A tryptophan on a β-strand, with alanines, a leucine, a phenylalanine and arginines for company, marks this surface of a PEGA domain-containing protein from Halomonas. That protein is the target, and the binder is a nanobody.

Target sequence: MDQYLKVVFPTRRLVWIDGVAAAWTNRVFQVETGHHIVTLGPSMKNFEPDHFDLHVTGTLPTAPLIIEFTRRDTDA

Starting nanobody: QVQLVESGGGLVQSGDSLRLSCTASGRTSIIVSMGWYRQAPGKRRELVADIFNVGIKSYADSVKGRFTISRDNTKDTVYLQMNSLKPEDTAVYYCNAGDRTGLVEYWGKGTQVTVSS

In silico complex, binder last:
Amino acid sequence: MDQYLKVVFPTRRLVWIDGVAAAWTNRVFQVETGHHIVTLGPSMKNFEPDHFDLHVTGTLPTAPLIIEFTRRDTDA
Amino acid sequence: QVQLVESGGGLVQSGDSLRLSCTASGRTSIIVSMGWYRQAPGKRRELVADIFNVGIKSYADSVKGRFTISRDNTKDTVYLQMNSLKPEDTAVYYCNAGDRTGLVEYWGKGTQVTVSS
């Protein structure tokens, strides 16, 4: 069953879903129902959190699950 | 380098269908996504639909249920099937491709779609 996800970030970045480059930030896209690991890495790790471990269910095209990565500008 | 060539645009009436094609050539192995944007006069270019190599698709809200993006077996050609066209769909439609770094994108020259009432 298809679900709908939107990953928010200040710029366009590749979204990695379950280890593969599969979407762009800031747009609604479809994924399968269930568990997904979502990140903007492996490259240019200027974002946090490092990843999301999500249970994606019960979403609609007009009401997607929205997750947000924040930009990290400061060196740790 | 990657080059993108669109085809299939034209003038149609409200309710009609069109199918756009975009073929990539050159270093196509670096591409991870292909898709369609459109720009109407006086408006910003907006996403219409895209598809990733793994088959994940996304659509603008305004076209969901009417437009379908697909790709041929070679993954070098992407199609946009546009059904139930409305005058609001009138725009230049541009093919876009993103590379595997996520930092580089390629654009076609665009194809005009005009939907009269």
């Amino acid at each position: 069953m298809d679900q709908y996800l939107k990953v928010v970030f200040p710029t366009r970045r590749l979204v990695w879903i379950d280890g593969v480059a599969a979407a762009w930030t800031n747009r609604v896209f479809q994924v399968e129902t269930g568990h997904h690991i979502v990140t903007l890495g492996p490259s240019m790790k200027n974002f946090e959190p490092d990843h999301f471990d999500l249970h994606v269910t019960g979403t609609l095209p007009t009401a997607p699950l929205i997750i947000e990565f924040t930009r990290r500008d400061t060196d740790a | 380098q990657v080059q993108l060539v669109e085809s299939g645009g034209g003038l149609v009436q409200s309710g009609d269908s069109l199918r756009l094609s975009c073929t990539a050539s050159g270093r196509t192995s670096i591409i991870v996504s292909m898709g369609w944007y459109r720009q109407a006069p006086g408006k910003r270019r907006e996403l219409v639909a895209d598809i990733f190599n793994v088959g994940i698709k996304s659509y603008a809200d305004s076209v969901k249920g009417r437009f379908t993006i697909s790709r041929d077996n070679t993954k070098d050609t992407v199609y946009l099937q546009m059904n139930s066209l409305k005058p609001e769909d009138t725009a230049v439609y541009y093919c876009n491709a993103g590379d595997r770094t996520g930092l580089v994108e390629y654009w076609g020259k665009g194809t005009q779609v005009t939907v009269s009432s």

All structures and mutation effects here are inferred from computational predictions, not measured. Numbering runs sequentially along each chain, and mutated residues always belong to the nanobody.

The starting nanobody, our initial working design, has no reliable placement on the target, so its residues have no assignable contacts. The first design puts alanine in place of Ser33 in CDR1 and, in CDR2, tyrosine in place of Asp50, methionine in place of Ile56 and histidine in place of Tyr59. The calculation disfavors it, and its placement stays too uncertain to say why.

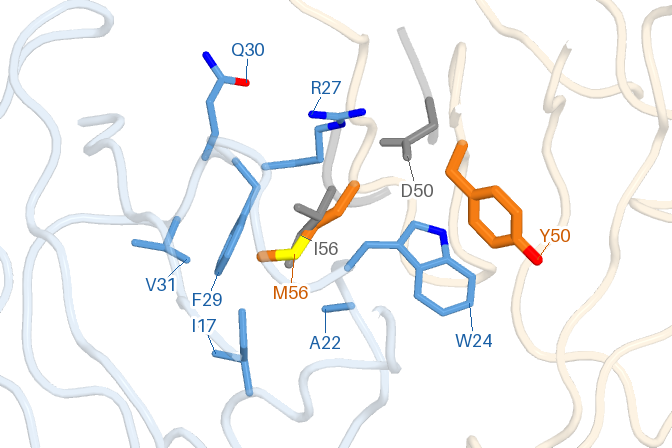
Methionine in place of Ile56 and tyrosine in place of Asp50 (old side chains gray, new orange), with target Ala22, Trp24, Arg27 and Phe29 in blue. Only one of the repeated predictions is pictured each time, with dashes for its possible hydrogen bonds; the description keeps to bonds found in a majority of the models.

Next come histidine in place of Phe52 and alanine in place of Ser58 in CDR2, with tyrosine in place of Leu103 and aspartate in place of Glu105 in CDR3. These are predicted to destabilize the complex, again with no dependable contacts to interpret.

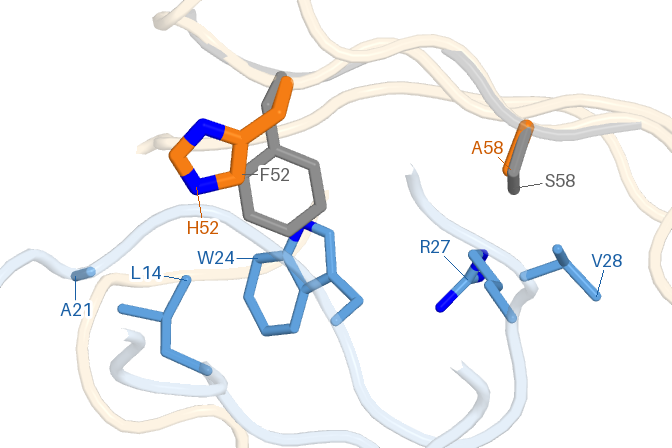
Histidine in place of Phe52 and alanine in place of Ser58, with the old binder overlaid on the new pose beside target Leu14, Trp24 and Arg27.

Another design has glutamate in place of Ser33, leucine in place of Phe52, tryptophan in place of Ile56 and phenylalanine in place of Ser58. Affinity is expected to fall, and the docking remains unresolved.

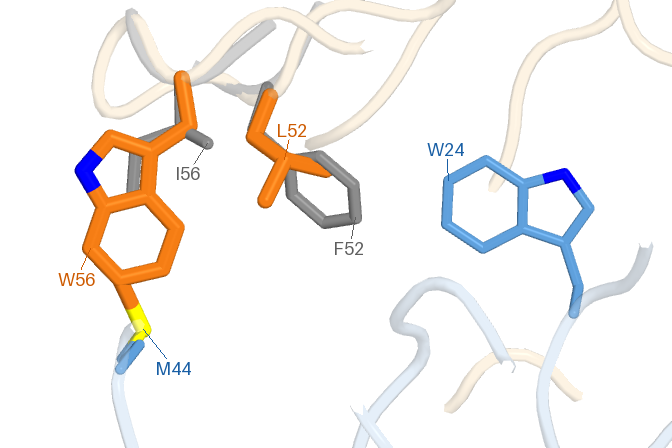
Leucine in place of Phe52 and tryptophan in place of Ile56, with the old binder overlaid on the new pose beside target Trp24 and Met44.

Lysine in place of Ser33, arginine in place of Lys57, serine in place of Tyr59 and lysine in place of Gly98 together add positive charge. This set is disfavored, with no defined interface to explain it.

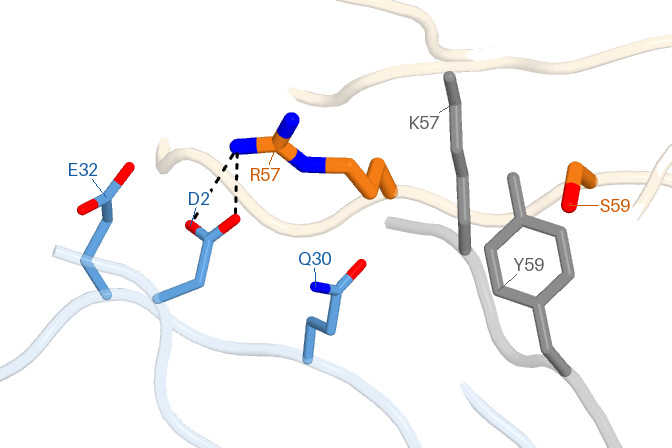
Arginine in place of Lys57 and serine in place of Tyr59, with target Asp2, Gln30 and Glu32.

Still on the starting sequence, threonine goes in place of Ile56. The mutation is predicted to stabilize the complex and enters the working design. The nanobody now has a defined position, with Thr56 lying against target Ala22 and Phe29 and hydrogen-bonding to the Ala22 backbone. Threonine keeps isoleucine's branched shape, and its hydroxyl probably helps by satisfying a backbone group that a hydrocarbon cannot.

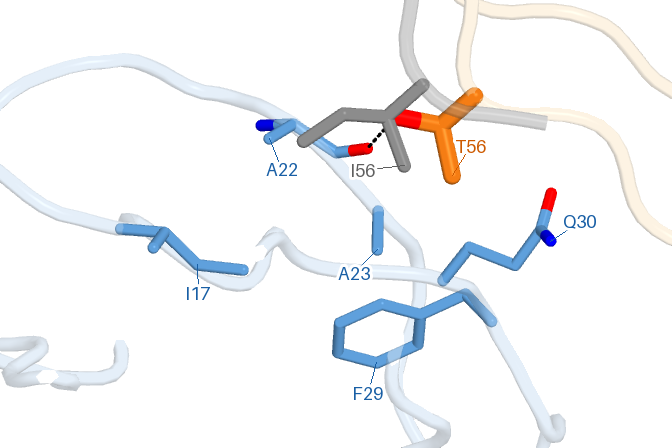
Threonine in place of Ile56, with target Ala22, Ala23 and Phe29.

The next design adds isoleucine in place of Val32 in CDR1 and valine in place of Arg100 in CDR3. Both old residues only graze target Leu14. The calculation strongly favors the pair, and both are carried forward. Ile32 brushes target Leu14, Ala21 and Trp24, Val100 still grazes Leu14, and the nanobody's Ser33 now rests against the tryptophan. A better fit to this nonpolar patch is plausible, as is relief from removing a positive charge, but such light contacts hardly explain the size of the gain.

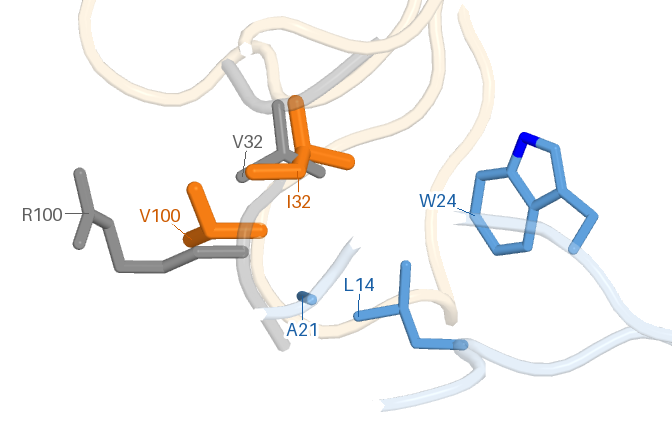
Isoleucine in place of Val32 and valine in place of Arg100, with target Leu14, Ala21 and Trp24.

Now we have valine in place of Ser33, asparagine in place of Asp50, lysine in place of Phe52 and threonine in place of Ser58. In the working design, Ser33 hydrogen-bonds to target Trp24, Asp50 forms a salt bridge with target Arg27, and Phe52 covers target Leu14 and Ala21 through Trp24. Ser58 leans on target Arg27 and bonds to the backbone of Val28. A large loss of affinity is predicted, and the nanobody can no longer be placed reliably. Charging a hydrophobic contact and neutralizing a salt bridge could both contribute.

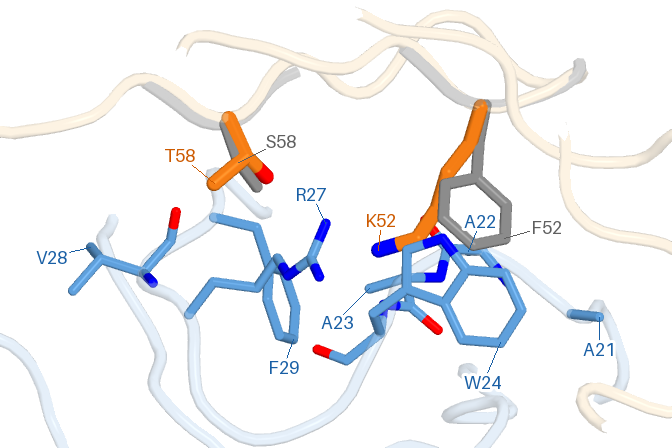
Lysine in place of Phe52 and threonine in place of Ser58, overlaid on the earlier pose with target Ala22, Trp24 and Arg27.

A further design combines arginine in place of Ser33, glycine in place of Asp50, aspartate in place of Thr56 and isoleucine in place of Leu103. The old residues meet target Trp24, Arg27, Ala22 with Phe29, and Met44, respectively. The combination is strongly disfavored and has no settled orientation, perhaps because several polar contacts are disturbed at once.

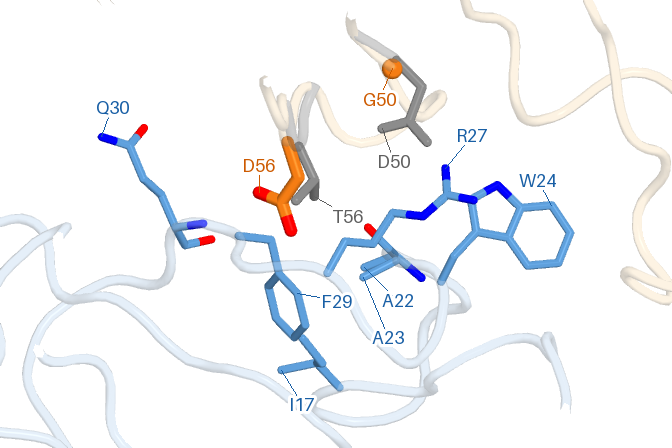
Aspartate in place of Thr56 and glycine in place of Asp50, overlaid on the earlier pose with target Ala22, Arg27 and Phe29.

Asparagine in place of Thr56 and asparagine in place of Ser58 alter side chains that bond to the target backbone. With them come isoleucine in place of Thr101, which skims target Leu14, and alanine in place of Gly102, which skims target Arg12, Leu14 and Trp24. The predicted destabilization is severe. No trustworthy contacts remain, though asparagine may have the wrong reach for pockets that hold short side chains.

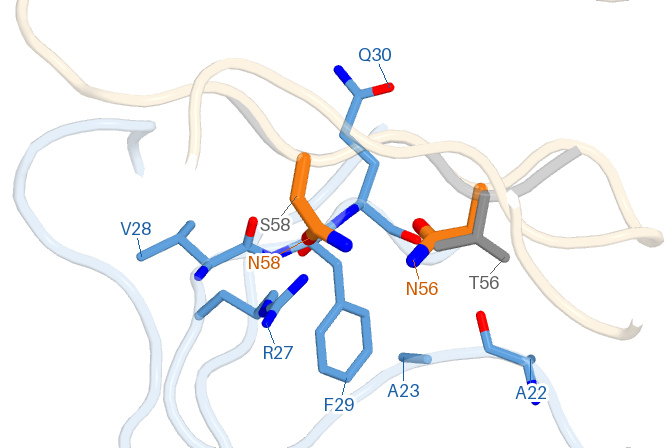
Asparagine in place of both Thr56 and Ser58, overlaid on the earlier pose with target Ala22, Val28 and Phe29.

Tryptophan in place of Phe52 enlarges the ring over the target's nonpolar patch, and isoleucine in place of Ser58 adds bulk by target Arg27. Glycine in place of Lys57 and methionine in place of Thr101 change light contacts with target Val28 through Gln30 and with Leu14, respectively. The calculation heavily disfavors this design and leaves its docking uncertain. Crowding and a more flexible CDR2 are possible causes.

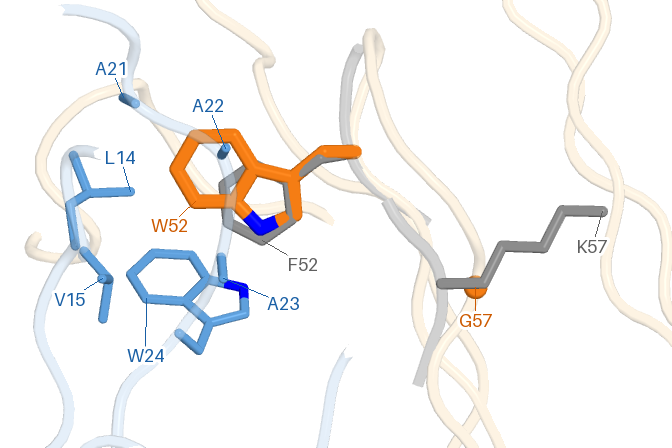
Tryptophan in place of Phe52 and glycine in place of Lys57, overlaid on the earlier pose with target Leu14, Ala21 and Trp24.

Then comes threonine in place of Ser58, beside target Arg27 and Val28, with isoleucine in place of Leu103, against target Met44. The pair is expected to reduce affinity. Packing against target Arg27 and Met44 persists, and the nanobody's Asp50 gains a hydrogen bond to target Trp24. However, the bond to target Val28 disappears and Thr56 leaves target Phe29, suggesting that a branched residue at 58 may displace CDR2.

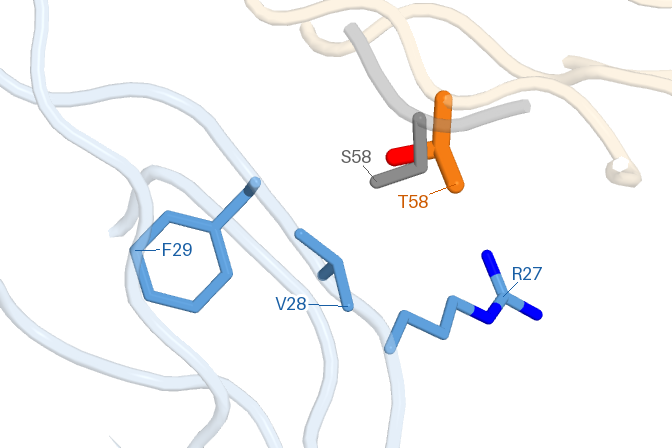
Threonine in place of Ser58, with target Arg27, Val28 and Phe29.

Valine in place of Ile32 and isoleucine in place of Thr56 restore starting residues at the nonpolar patch and by target Ala22 and Phe29. They accompany asparagine in place of Gly98 and serine in place of Thr101, where the old residues graze target Trp24 and Leu14, respectively. This is predicted to destabilize the complex greatly. Val32 sits against target Leu14 and Ala21, Asn98 against target Trp24 and Val100 against target Trp16. Yet Ile56 touches target Ala22 without a hydrogen bond, and Ser33 and Ser58 lose theirs too. The added packing apparently cannot compensate.

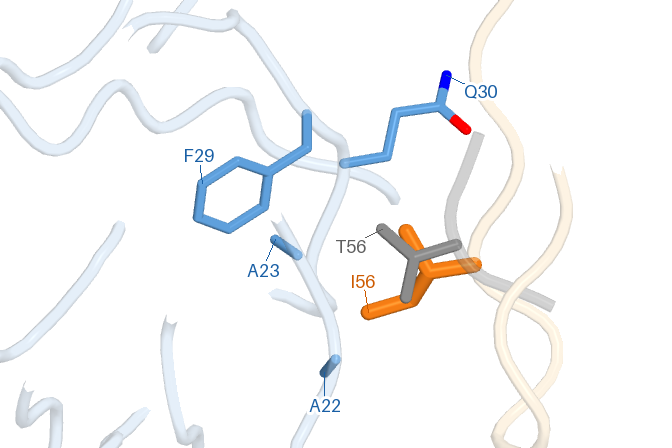
Isoleucine in place of Thr56, with target Ala22, Ala23 and Phe29.

Leucine in place of Phe52, on the nonpolar patch, is next paired with lysine in place of Glu105, the salt-bridge partner of target Arg12. Expected affinity drops sharply, and no clear binding mode survives. Leucine may cover the patch less fully, while lysine may repel the arginine.

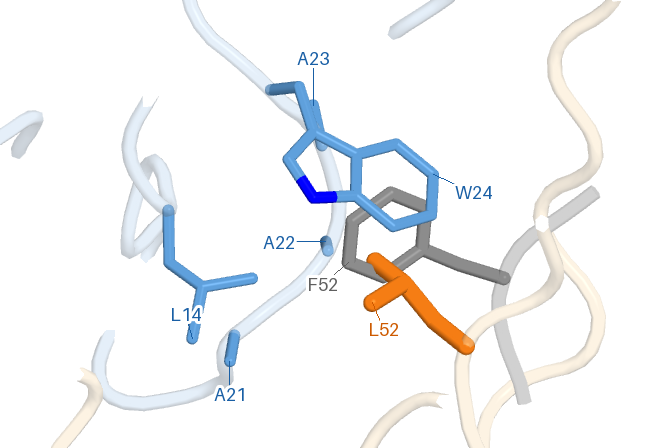
Leucine in place of Phe52, with target Leu14 and Ala21 through Trp24.

Phenylalanine in place of Asp50 and phenylalanine in place of Glu105 change the partners of target Arg27 and Arg12. Lysine in place of Gly98 and serine in place of Thr101 join them, at glancing contacts with target Trp24 and Leu14. The calculation strongly disfavors the result and cannot place it reliably. Removing acids while adding a lysine plausibly suits this arginine-bearing surface poorly.

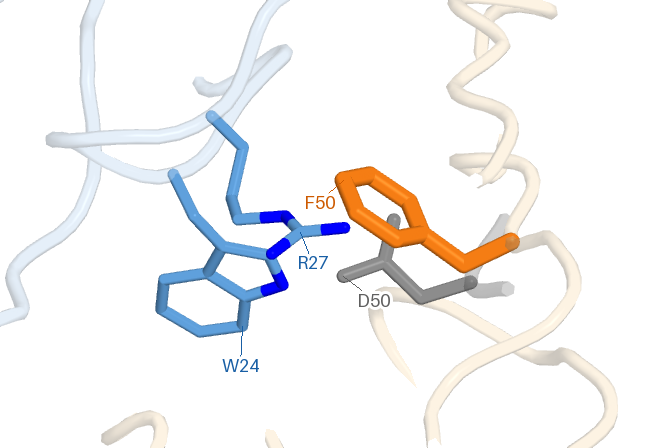
Phenylalanine in place of Asp50, with target Trp24 and Arg27.

Another design carries alanine in place of Ser58, glutamine in place of Tyr59, isoleucine in place of Val104 and glutamine in place of Glu105. Beforehand, Ser58 contacts target Arg27 and Val28, Tyr59 has no steady partner, and target Arg12 is brushed by Val104 and salt-bridged by Glu105. The set is expected to enhance affinity and becomes the working design. Ala58 fits against target Arg27 and Phe29, Gln59 grazes target Val28, Ile104 makes no lasting contact, and Gln105 stays against target Arg12 without the salt bridge. Ile32 now presses on target Trp24, and Lys57 forms a backbone-to-backbone hydrogen bond with target Gln30. The small alanine may let CDR2 settle along the target strand, although no mutation here can be credited alone.

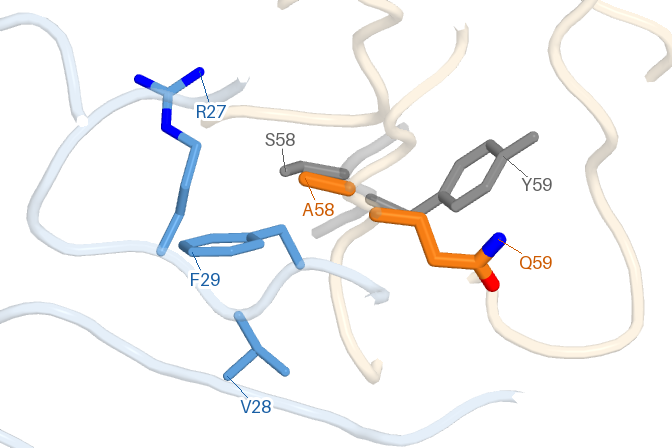
Alanine in place of Ser58 and glutamine in place of Tyr59, with target Arg27, Val28 and Phe29.

Glutamate in place of Ala58 then puts an acid where the methyl group meets target Arg27 and Phe29. It is strongly disfavored by the calculation. Glu58 bonds to the backbone of target Trp24 and touches Arg27, but forms no salt bridge. Meanwhile, the nanobody's Lys57 loses its bond to target Gln30, and its Lys64 leaves target Pro61. The longer side chain probably pushes this edge of the interface apart.

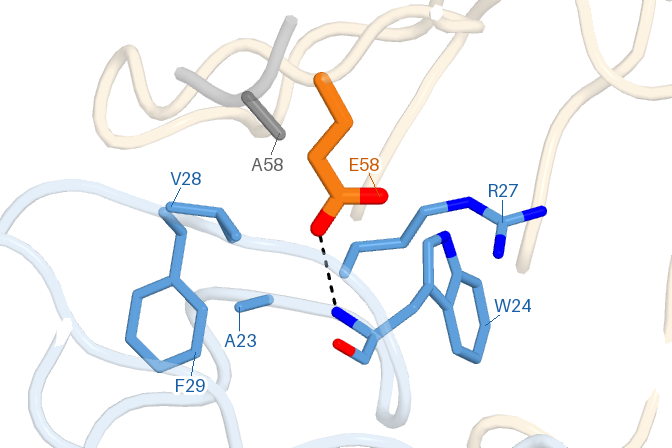
Glutamate in place of Ala58, with target Trp24, Arg27 and Phe29.

The best design overall therefore carries Ile32, Thr56, Ala58, Gln59, Val100, Ile104 and Gln105. It is strongly favored over the start, and its interface is predicted with confidence.

Final nanobody: QVQLVESGGGLVQSGDSLRLSCTASGRTSIIISMGWYRQAPGKRRELVADIFNVGTKAQADSVKGRFTISRDNTKDTVYLQMNSLKPEDTAVYYCNAGDVTGLIQYWGKGTQVTVSS

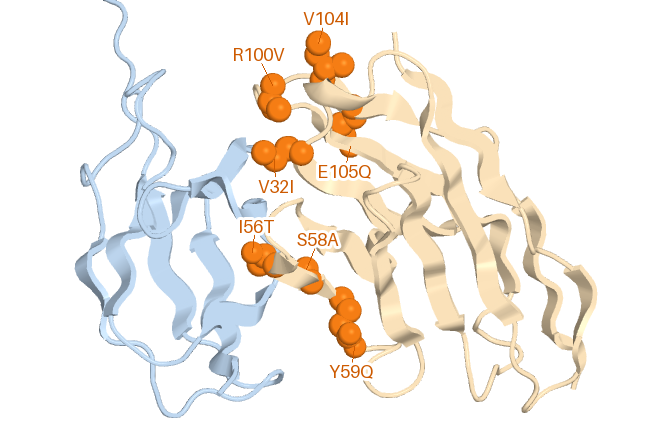
The whole final complex, with the target pale blue, the nanobody pale orange and side chains that differ from the start as orange spheres.

The predictions favor a binder that covers the target's nonpolar patch around Trp24 and lays CDR2 close to its backbone. On the nanobody, that means Phe52 across the patch, Ile32 and a small hydrogen-bonding Ser33 at the tryptophan, and Val54 against target Ala22. Target Arg27 is met by an acidic Asp50, supported by framework Tyr37 and Leu47. Every design altering position 33, 50 or 52 fares worse, though always alongside other mutations.

The most direct evidence supports threonine at 56, whose hydroxyl can reach the target backbone, and a small residue at 58, which appears to leave room for Lys57 to pair with target Gln30. A neutral glutamine at 105 is accommodated beside target Arg12. The predictions argue against losing the hydroxyl at 56, putting charge on the nonpolar patch or adding bulk at 58, even when that bulk brings a charge complementary to the nearby arginine.